# Minibinder variants against phosphoglycerol geranylgeranyltransferase

The target was a bacterial phosphoglycerol geranylgeranyltransferase.

Target sequence: MSVLQSLKNIIESRGASYVILIDPDKNNQKSILSQVETANCSNVDAIFVGGSLMMDMNYNDRVEQIKKLSNIPVVLFPGGVNQINKYFDAVLFMSLLSGRNPHYLIGEQVISAPIIKDLKLETIPTGYILLDGGTVTSVEFMSGTRPIPMDKEDIVASHALAGQYLGMQFIYLEAGSGAEHAVTKEIIEVVDDTIDIPIIVGGGIRTPSLADLAVKAGASVIVTGTAVEKNSNCMEEFANAVHWKG

Starting binder sequence: GLTPEQIEEWLAAGEALLAGYIKYYGLYKEKLARLVGKGEDPPAQAALRRAIRFLEKFQVFMREVIAELKAMQ

Here is the predicted structure of the unmutated complex.
């Protein structure tokens, strides 16, 4: 079964999927393995690996260790072609839909496609929309992309709908790593009303009550990173909030 | 305005991205040469040629980003 189909099955049966994001470049090996062990026991549905664009010599080894320990899918959340390796179960094949820099719309994808084919990795076409969560992010700077303001629901929905027509399997609404504000319920609701494909929400979701609000608004996948890095014990509480069908 | 910590972090990220473009430029050129030499897999040859062209452009792009960040220091 593909990772995409596994996540869709969980969305159908549990109401939504709960995902953690592990940044292998900003965490020591002990912290990473502890997060994976906790995820295995906390009803986490997948691990996204990525976030930072910095890589050290041990990046591939850290991904291998995550994959070896994980009992759930390990999915690349990509920042660049050098992050792709054979240890991933799938790659979010993301296009920065809200950007106007063709490098991040299709350029990274063209560069990445030959190695993905060689490794026979599953790709999950994902439309990535950057929203203004109150902090400047590396993706904003590197791509020259101005985030869409959180009060421009129609603009967000228009980009999401275009993503659906381009064949995306997910729309990823991103408030930014370390965001002061999570994606608003109003944006999630308008996007959910506009598109038929599942919505991923990430950035600034610091509490299970914020995760609950997002899934009730129509989010199908909730991604948490920073909150879980500090206290992995909360993973089960997040999963319970996200899995609203029990 | 970016903080000095943000500038340093994003310079390191830009250097890592540039290194990746240089690495894959070399790897894809080697693979293309092997496929051409064996007369194999025309669709893969075409995909590699396109990827190599993007890698050339993106090295230039990333060097410009790095230079801009260095100018902010």
């Amino acid at each position: 079964m593909s990772v995409l189909q596994s996540l869709k099955n969980i969305i159908e049966s549990r109401g939504a999927s709960y995902v953690i994001l592990i940044d292998p470049d900003k965490n020591n090996q002990k912290s990473i393995l502890s997060q994976v062990e906790t995820a295995n026991c906390s009803n986490v549905d997948a691990i996204f690996v990525g976030g930072s664009l910095m890589m050290d010599m041990n990046y591939n080894d850290r991904v291998e260790q995550i994959k070896k320990l994980s009992n759930i899918p390990v999915v690349l959340f990509p920042g660049g072609v050098n992050q792709i390796n054979k240890y991933f179960d799938a790659v979010l094949f993301m296009s920065l839909l809200s950007g106007r820099n063709p490098h991040y719309l299709i350029g990274e994808q063209v560069i990445s496609a030959p190695i993905i084919k060689d490794l026979k990795l599953e790709t999950i076409p994902t439309g990535y929309i950057l929203l203004d969560g109150g902090t400047v992010t590396s993706v904003e700077f590197m791509s020259g992309t101005r985030p869409i303001p959180m009060d421009k629901e129609d603009i967000v929905a228009s980009h999401a709908l275009a993503g659906q027509y381009l064949g995306m399997q997910f729309i990823y609404l991103e408030a930014g790593s370390g965001a002061e504000h999570a994606v608003t319920k109003e944006i999630i609701e308008v996007v959910d009303d506009t598109i038929d494909i599942p919505i991923i929400v990430g950035g600034g979701i610091r509490t299970p009550s914020l995760a609950d609000l997002a899934v009730k608004a129509g989010a199908s996948v909730i991604v948490t990173g920073t909150a879980v890095e500090k206290n992995s014990n909360c993973m089960e509480e997040f999963a319970n909030a996200v899995h609203w069908k029990g | 305005g970016l903080t000095p910590e943000q500038i340093e972090e994003w310079l390191a990220a830009g250097e890592a991205l540039l290194a990746g473009y240089i690495k894959y430029y070399g790897l894809y050129k080697e693979k293309l040469a092997r496929l051409v030499g064996k007369g194999e897999d025309p669709p893969a040859q075409a995909a590699l040629r396109r990827a190599i062209r993007f890698l050339e452009k993106f090295q230039v792009f990333m060097r410009e980003v790095i230079a801009e960040l260095k100018a902010m220091q």

All structures and all shifts in binding described here came from computation, and none was measured.

## Along the first helix

The first mutant, Glu9Trp, came out far behind the starting design in the prediction. Glu9, early in the binder's first helix, had formed a salt bridge with the target's Lys26, and with tryptophan there the binder could not be placed reliably. The edit removed a charge and added a bulky ring, and either might have been responsible. The starting design remained the parent sequence, the one on which further edits were made.

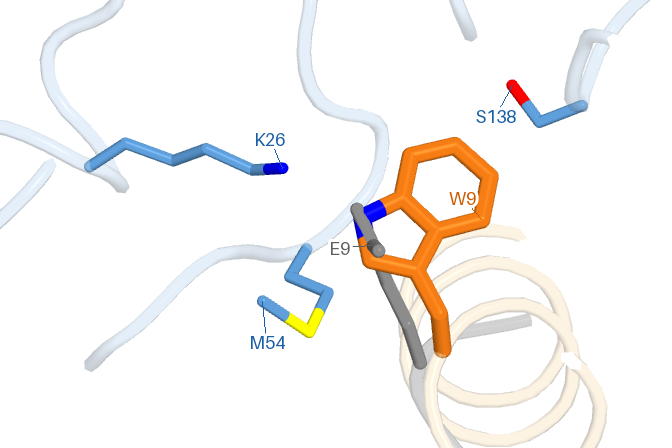
Glu9Trp overlaid on the parent's pose, with the old side chain in gray, the new one in orange and target residues Lys26, Met54 and Ser138 in blue. These views use one predicted model apiece and draw its polar contacts as dashes; the discussion ignores those that don't recur across predictions.

Lys23Arg also fell far behind in the prediction and was dropped. Further along the same helix, Lys23 had hydrogen-bonded to the target's Asn82, whereas the mutant gave no trustworthy complex. Arginine preserved the positive charge, so the difficulty may have lain in fitting its broader, flat guanidinium group.

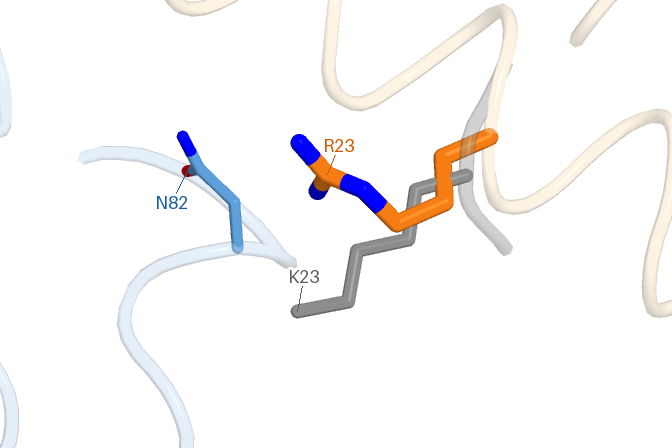
Lys23Arg beside the target's Asn82.

With Ala13Glu, the binder came out ahead in the prediction. Alanine had rested against the target's Leu53; glutamate kept that contact and added a hydrogen bond to the target's Ser138. One turn along the helix, the binder's Ala16 also settled against the target's Met54. The longer side chain probably helped by reaching across a space that alanine left open. This mutant became the parent sequence.

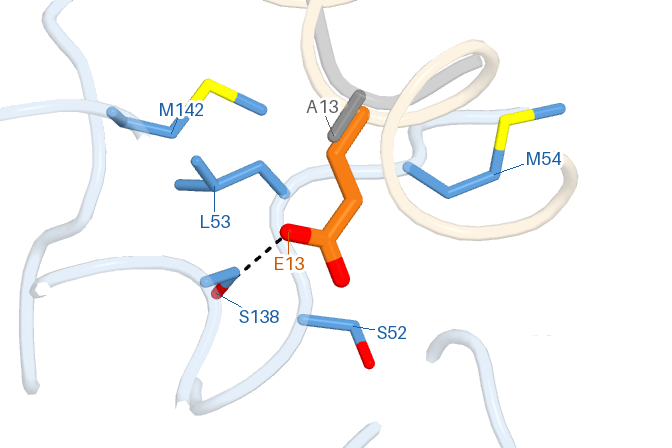
Ala13Glu with target residues Leu53, Met54, Ser138 and Met142.

At the same position, Glu13Asn came out behind the new parent sequence in the prediction. Asparagine still lay against the target's Leu53 but made no hydrogen bond to Ser138. The binder's Ala16 and Phe58 also lost their packing against the target's Met54 and Glu108, respectively. Asparagine is a carbon shorter than glutamate, which suggested that polarity without reach was insufficient. Glu13 stayed.

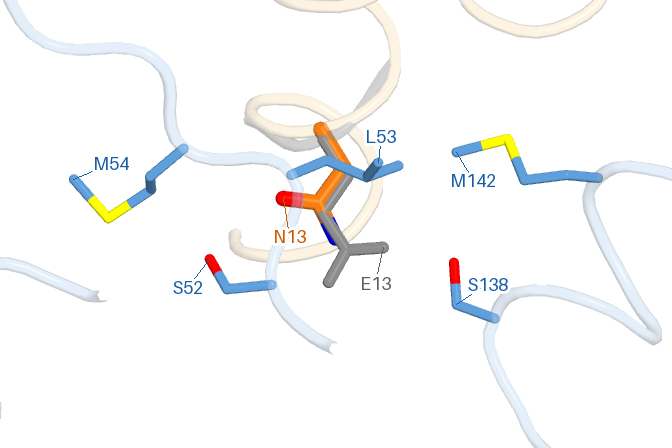
Glu13Asn among the target's Leu53, Met54 and Ser138.

## Both helices, near the target's Phe141, Asn82 and His103

The prediction put Val65Trp far behind. Val65, in the binder's second helix, had packed against the target's Phe141, and the mutant had no dependable docked arrangement. The binder's Leu2, Trp10, Leu69 and Met72 already gathered around that ring, so there was probably too little room for another tryptophan.

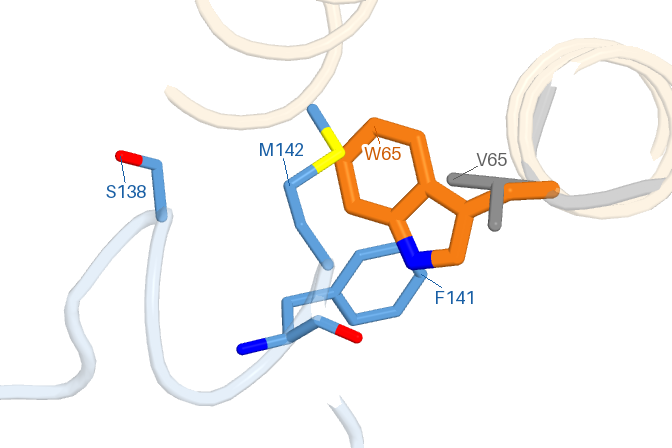
Val65Trp superimposed on the parent's pose, near the target's Ser138, Phe141 and Met142.

A mutant combining Gly20Ser and Lys31Ala landed far behind in the prediction. In the parent's first helix, Gly20 had only brushed the target's Val81 and Asn82, while Lys31 had formed a salt bridge with the target's Asp118. No convincing complex emerged for the mutant. Serine may have crowded a close approach, or the lost charge pair may have mattered, but the two effects could not be separated. Neither edit was kept.

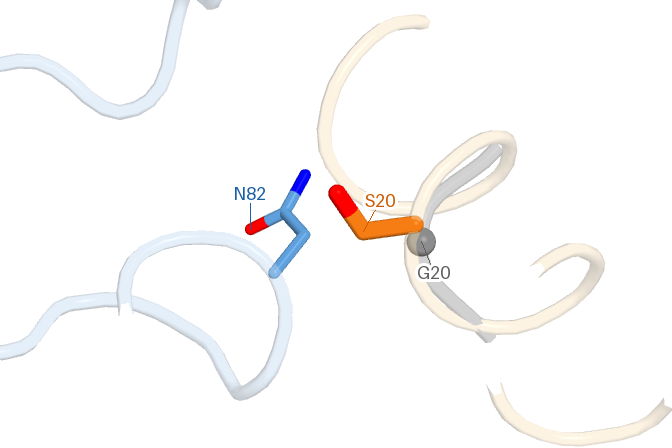
Gly20Ser laid over the parent's pose, next to the target's Asn82.

Val65Ala trailed the parent sequence in the prediction. Where valine had sat against the target's Phe141, alanine merely grazed it and the neighboring Met142. Taken with the tryptophan mutant, this suggested a site suited to a medium-sized hydrophobic group, big enough to meet the ring without crowding it. Val65 was retained.

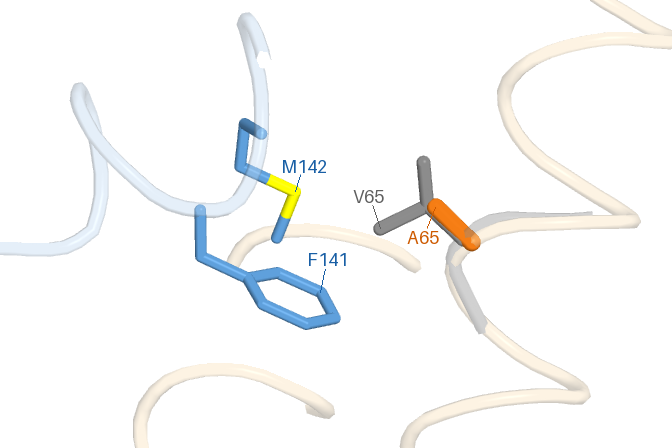
Val65Ala facing the target's Phe141 and Met142.

Phe61Tyr, one turn earlier in the second helix, moved ahead in the prediction. Phenylalanine had packed against the target's His103 and Tyr104. Tyrosine kept the His103 contact, exchanged Tyr104 for Met142, and hydrogen-bonded to the target's Asn101 and the backbone of Met142. The added hydroxyl was the likely benefit, since it found polar partners while the ring continued to pack. Tyr61 joined Glu13 in the parent sequence.

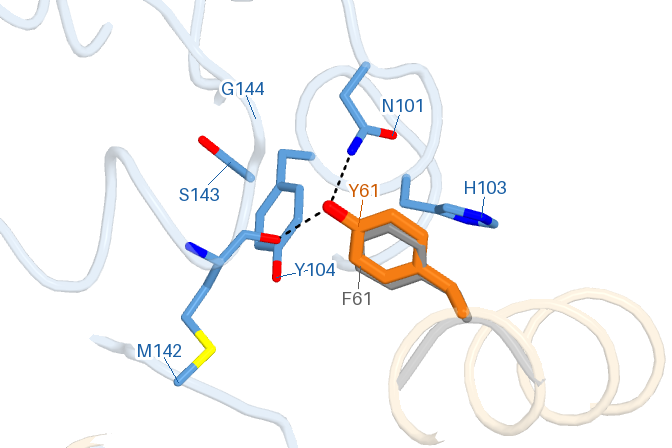
Phe61Tyr with target residues Asn101, His103, Tyr104 and Met142.

## Across the binding face, from the target's Leu53 to Asp118

Together, Glu13Phe and Leu55Phe came out far behind in the prediction and were discarded. The binder's Glu13 had touched the target's Leu53 and hydrogen-bonded to Ser138, while its Leu55, in the second helix, had leaned on the target's Ile111. The mutant's position on the target was too uncertain to interpret. A rigid ring might have fitted poorly at either site, and neither edit could be blamed alone.

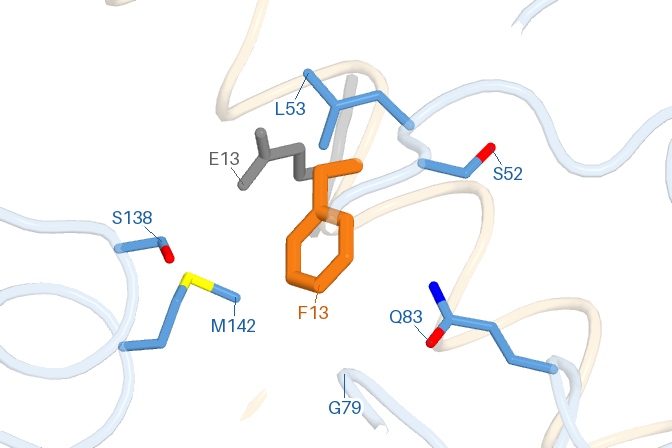
Glu13Phe amid the target's Leu53, Gly79, Gln83, Ser138 and Met142.

Gly14Tyr with Lys31Arg likewise finished far behind in the prediction. In the first helix, Gly14 had made glancing contact with the target's Met142, and Lys31 had paired with the target's Asp118. The mutant yielded no reliable pose. Tyrosine may have needed space that was only sufficient for glycine, although a change in salt-bridge geometry with arginine could not be excluded. The parent sequence stood.

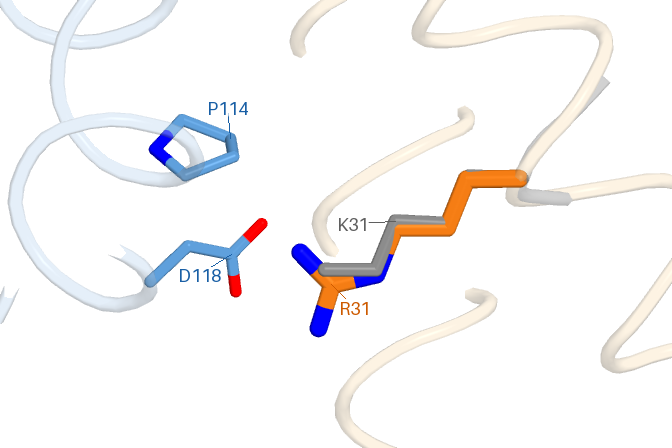
Lys31Arg overlaid on the parent's pose, with the target's Pro114 and Asp118.

Pairing Leu17Gln with Leu69Lys left the binder far behind in the prediction. Leu17 in the first helix had packed against the target's Leu53, and Leu69 in the second against the target's Phe141. With both replaced, the binder could not be docked with confidence. Each edit put a polar group at a hydrophobic contact, where shedding water would probably be costly, but their separate effects were unknown. Both leucines stayed.

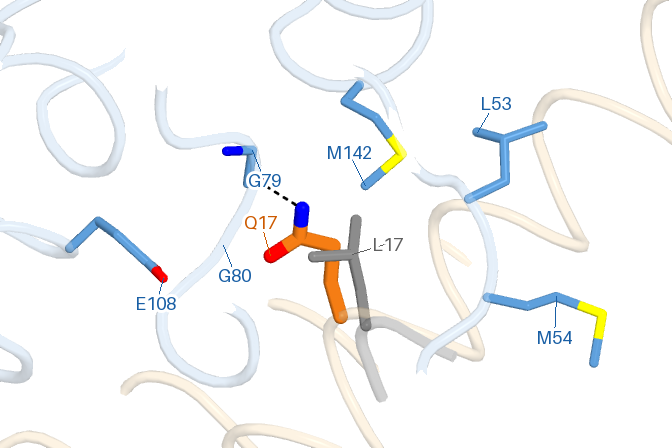
Leu17Gln near target residues Leu53, Met54, Glu108 and Met142.

For Tyr28Leu plus Leu69Phe, the prediction again placed the mutant far behind. Tyr28, late in the first helix, had lain against the target's Pro114 and hydrogen-bonded to the backbone of Ile111 and Ile115; the binder's Leu69 had met the target's Phe141. The mutant's contacts could not be read reliably. Leucine lacks the hydroxyl needed for those hydrogen bonds, and phenylalanine may have crowded the Phe141 cluster. Either could have accounted for the result, and neither was carried forward.

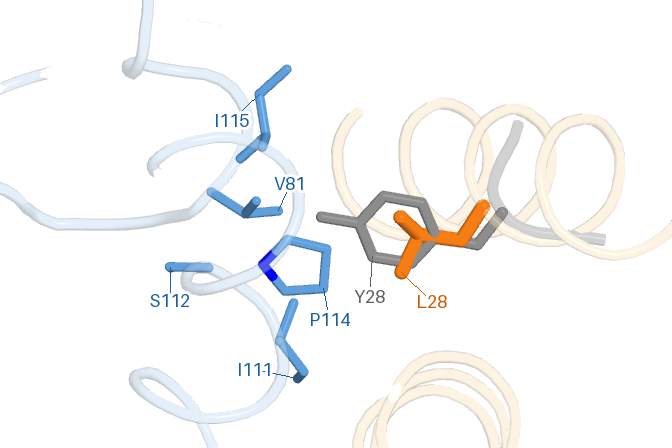
Tyr28Leu placed on the parent's pose, beside the target's Ile111, Pro114 and Ile115.

## The target loop at Leu53 and Met54

The mutant carrying Ala16Asn and Arg50Ala came out ahead in the prediction. In this parent, the binder's Ala16 had only skimmed the target's Met54, whereas Asn16 hydrogen-bonded to the backbone of Leu53 and Met54. The binder's Ala12 and Glu13 also gained packing against that methionine. In the second helix, position 50 scarcely met the target's Val110 as either arginine or alanine. An amide suits the exposed backbone of a loop, but the edits were not tested separately, so neither could take the credit. Both entered the parent sequence.

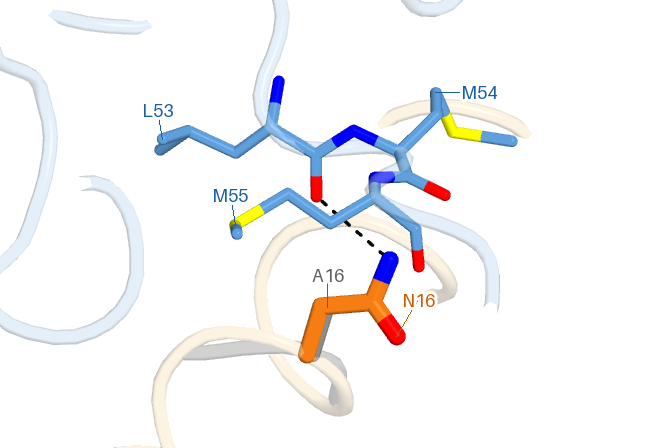
Ala16Asn alongside the target's Leu53, Met54 and Met55.

Glu13Lys came out about level with the parent sequence in the prediction. Glutamate had packed against the target's Leu53 and Met54 and hydrogen-bonded to Ser138, while lysine made only light contact with Leu53, Ser138 and Met142. The binder also lost the salt bridge from Glu9 to the target's Lys26, along with Ala12's packing and Asn16's hydrogen bond at the target's Met54. These losses did not explain the unchanged standing, though they suggested that neither the negative charge nor the Ser138 bond was essential in this background. Glu13 was kept.

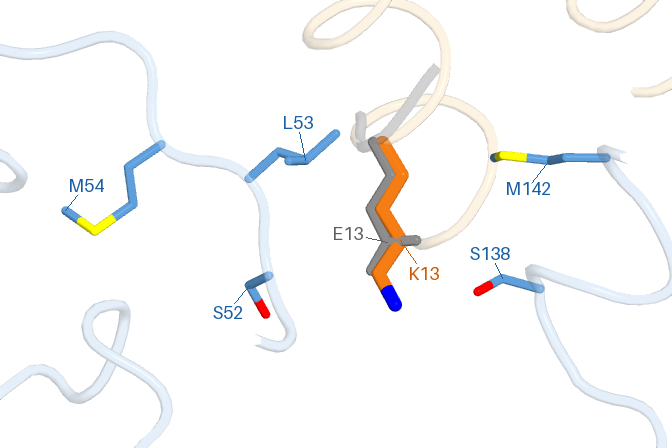
Glu13Lys with the target's Leu53, Met54, Ser138 and Met142.

## The target helix from Gly107 to Lys117

Ala44Met and Phe54Glu, both in the second helix, together came out far ahead in the prediction. Ala44 had made no consistent contact with the target, whereas Met44 reached its Pro114 and Lys117. The binder's Phe54 had packed against the target's Gly107, Val110 and Ile111, and Glu54 retained Val110 and Ile111. Elsewhere, the binder's Glu13 traded packing on the target's Met54 for Met142, its Phe58 gained the target's Tyr104, and its Glu9 lost the salt bridge to the target's Lys26.

Methionine plausibly extended the hydrophobic footprint, while glutamate may have packed through its methylene groups and left its charge in water. Their individual contributions were unresolved, and both edits were kept.

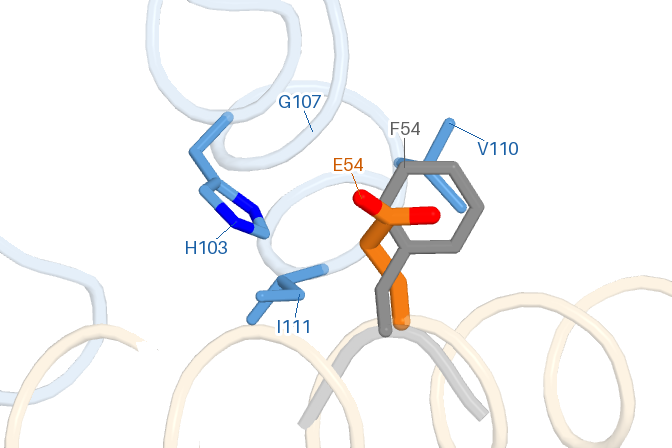
Phe54Glu opposite the target's His103, Gly107, Val110 and Ile111.

## The whole interface

That mutant was the best design overall and came out far ahead of the start in the prediction, with a confidently modelled interface. It carried Ala13Glu, Ala16Asn, Ala44Met, Arg50Ala, Phe54Glu and Phe61Tyr.

Final binder sequence: GLTPEQIEEWLAEGENLLAGYIKYYGLYKEKLARLVGKGEDPPMQAALRAAIRELEKFQVYMREVIAELKAMQ

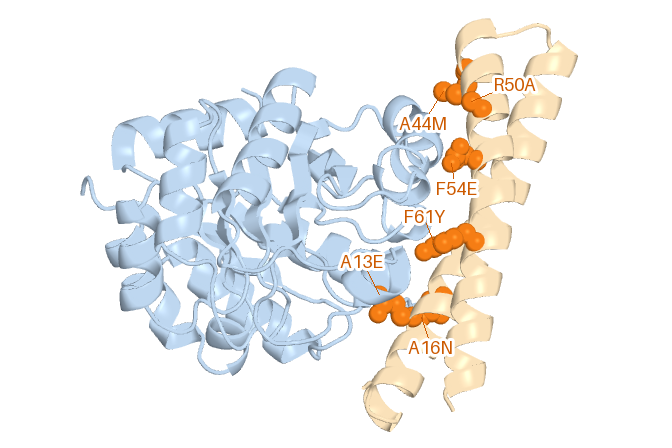
The final complex, with the target in pale blue, the binder in pale orange and the side chains that differ from the start as orange spheres.

The predictions favored a binder that covered the target's hydrophobic patches with well-fitted side chains. The target's Phe141 was surrounded by the binder's Leu2, Trp10, Val65, Glu68, Leu69 and Met72, with valine preferred at 65 over both alanine and tryptophan. The target's helical surface from His103 to Lys117 took the binder's Met44, Leu48, Ala51, Leu55 and Phe58, and accepted glutamate at binder position 54. The target's Leu53 and Met54 met the binder's Ala12, Glu13 and Leu17.

Around that packing, the favored designs offered polar groups able to reach a partner. Binder tyrosines did this at 21 with the target's Glu108, at 28 with helical backbone, and at 61 with Asn101 and the Met142 backbone. Lysines at 23 and 31 engaged the target's Asn82 and Asp118. Position 13 did best with a long, flexible side chain of either charge. Asparagine at 16 was favored together with alanine at 50, although its hydrogen bonds were not evident in the final model.

The predictions disfavored tryptophan at binder positions 9 and 65, arginine at 23, and shortening Glu13 or Val65. On the less specific evidence of paired edits, they also argued against enlarging Gly14 or Gly20, replacing Tyr28 or Lys31, making Leu17 or Leu69 polar, and placing phenylalanine at 13, 55 or 69.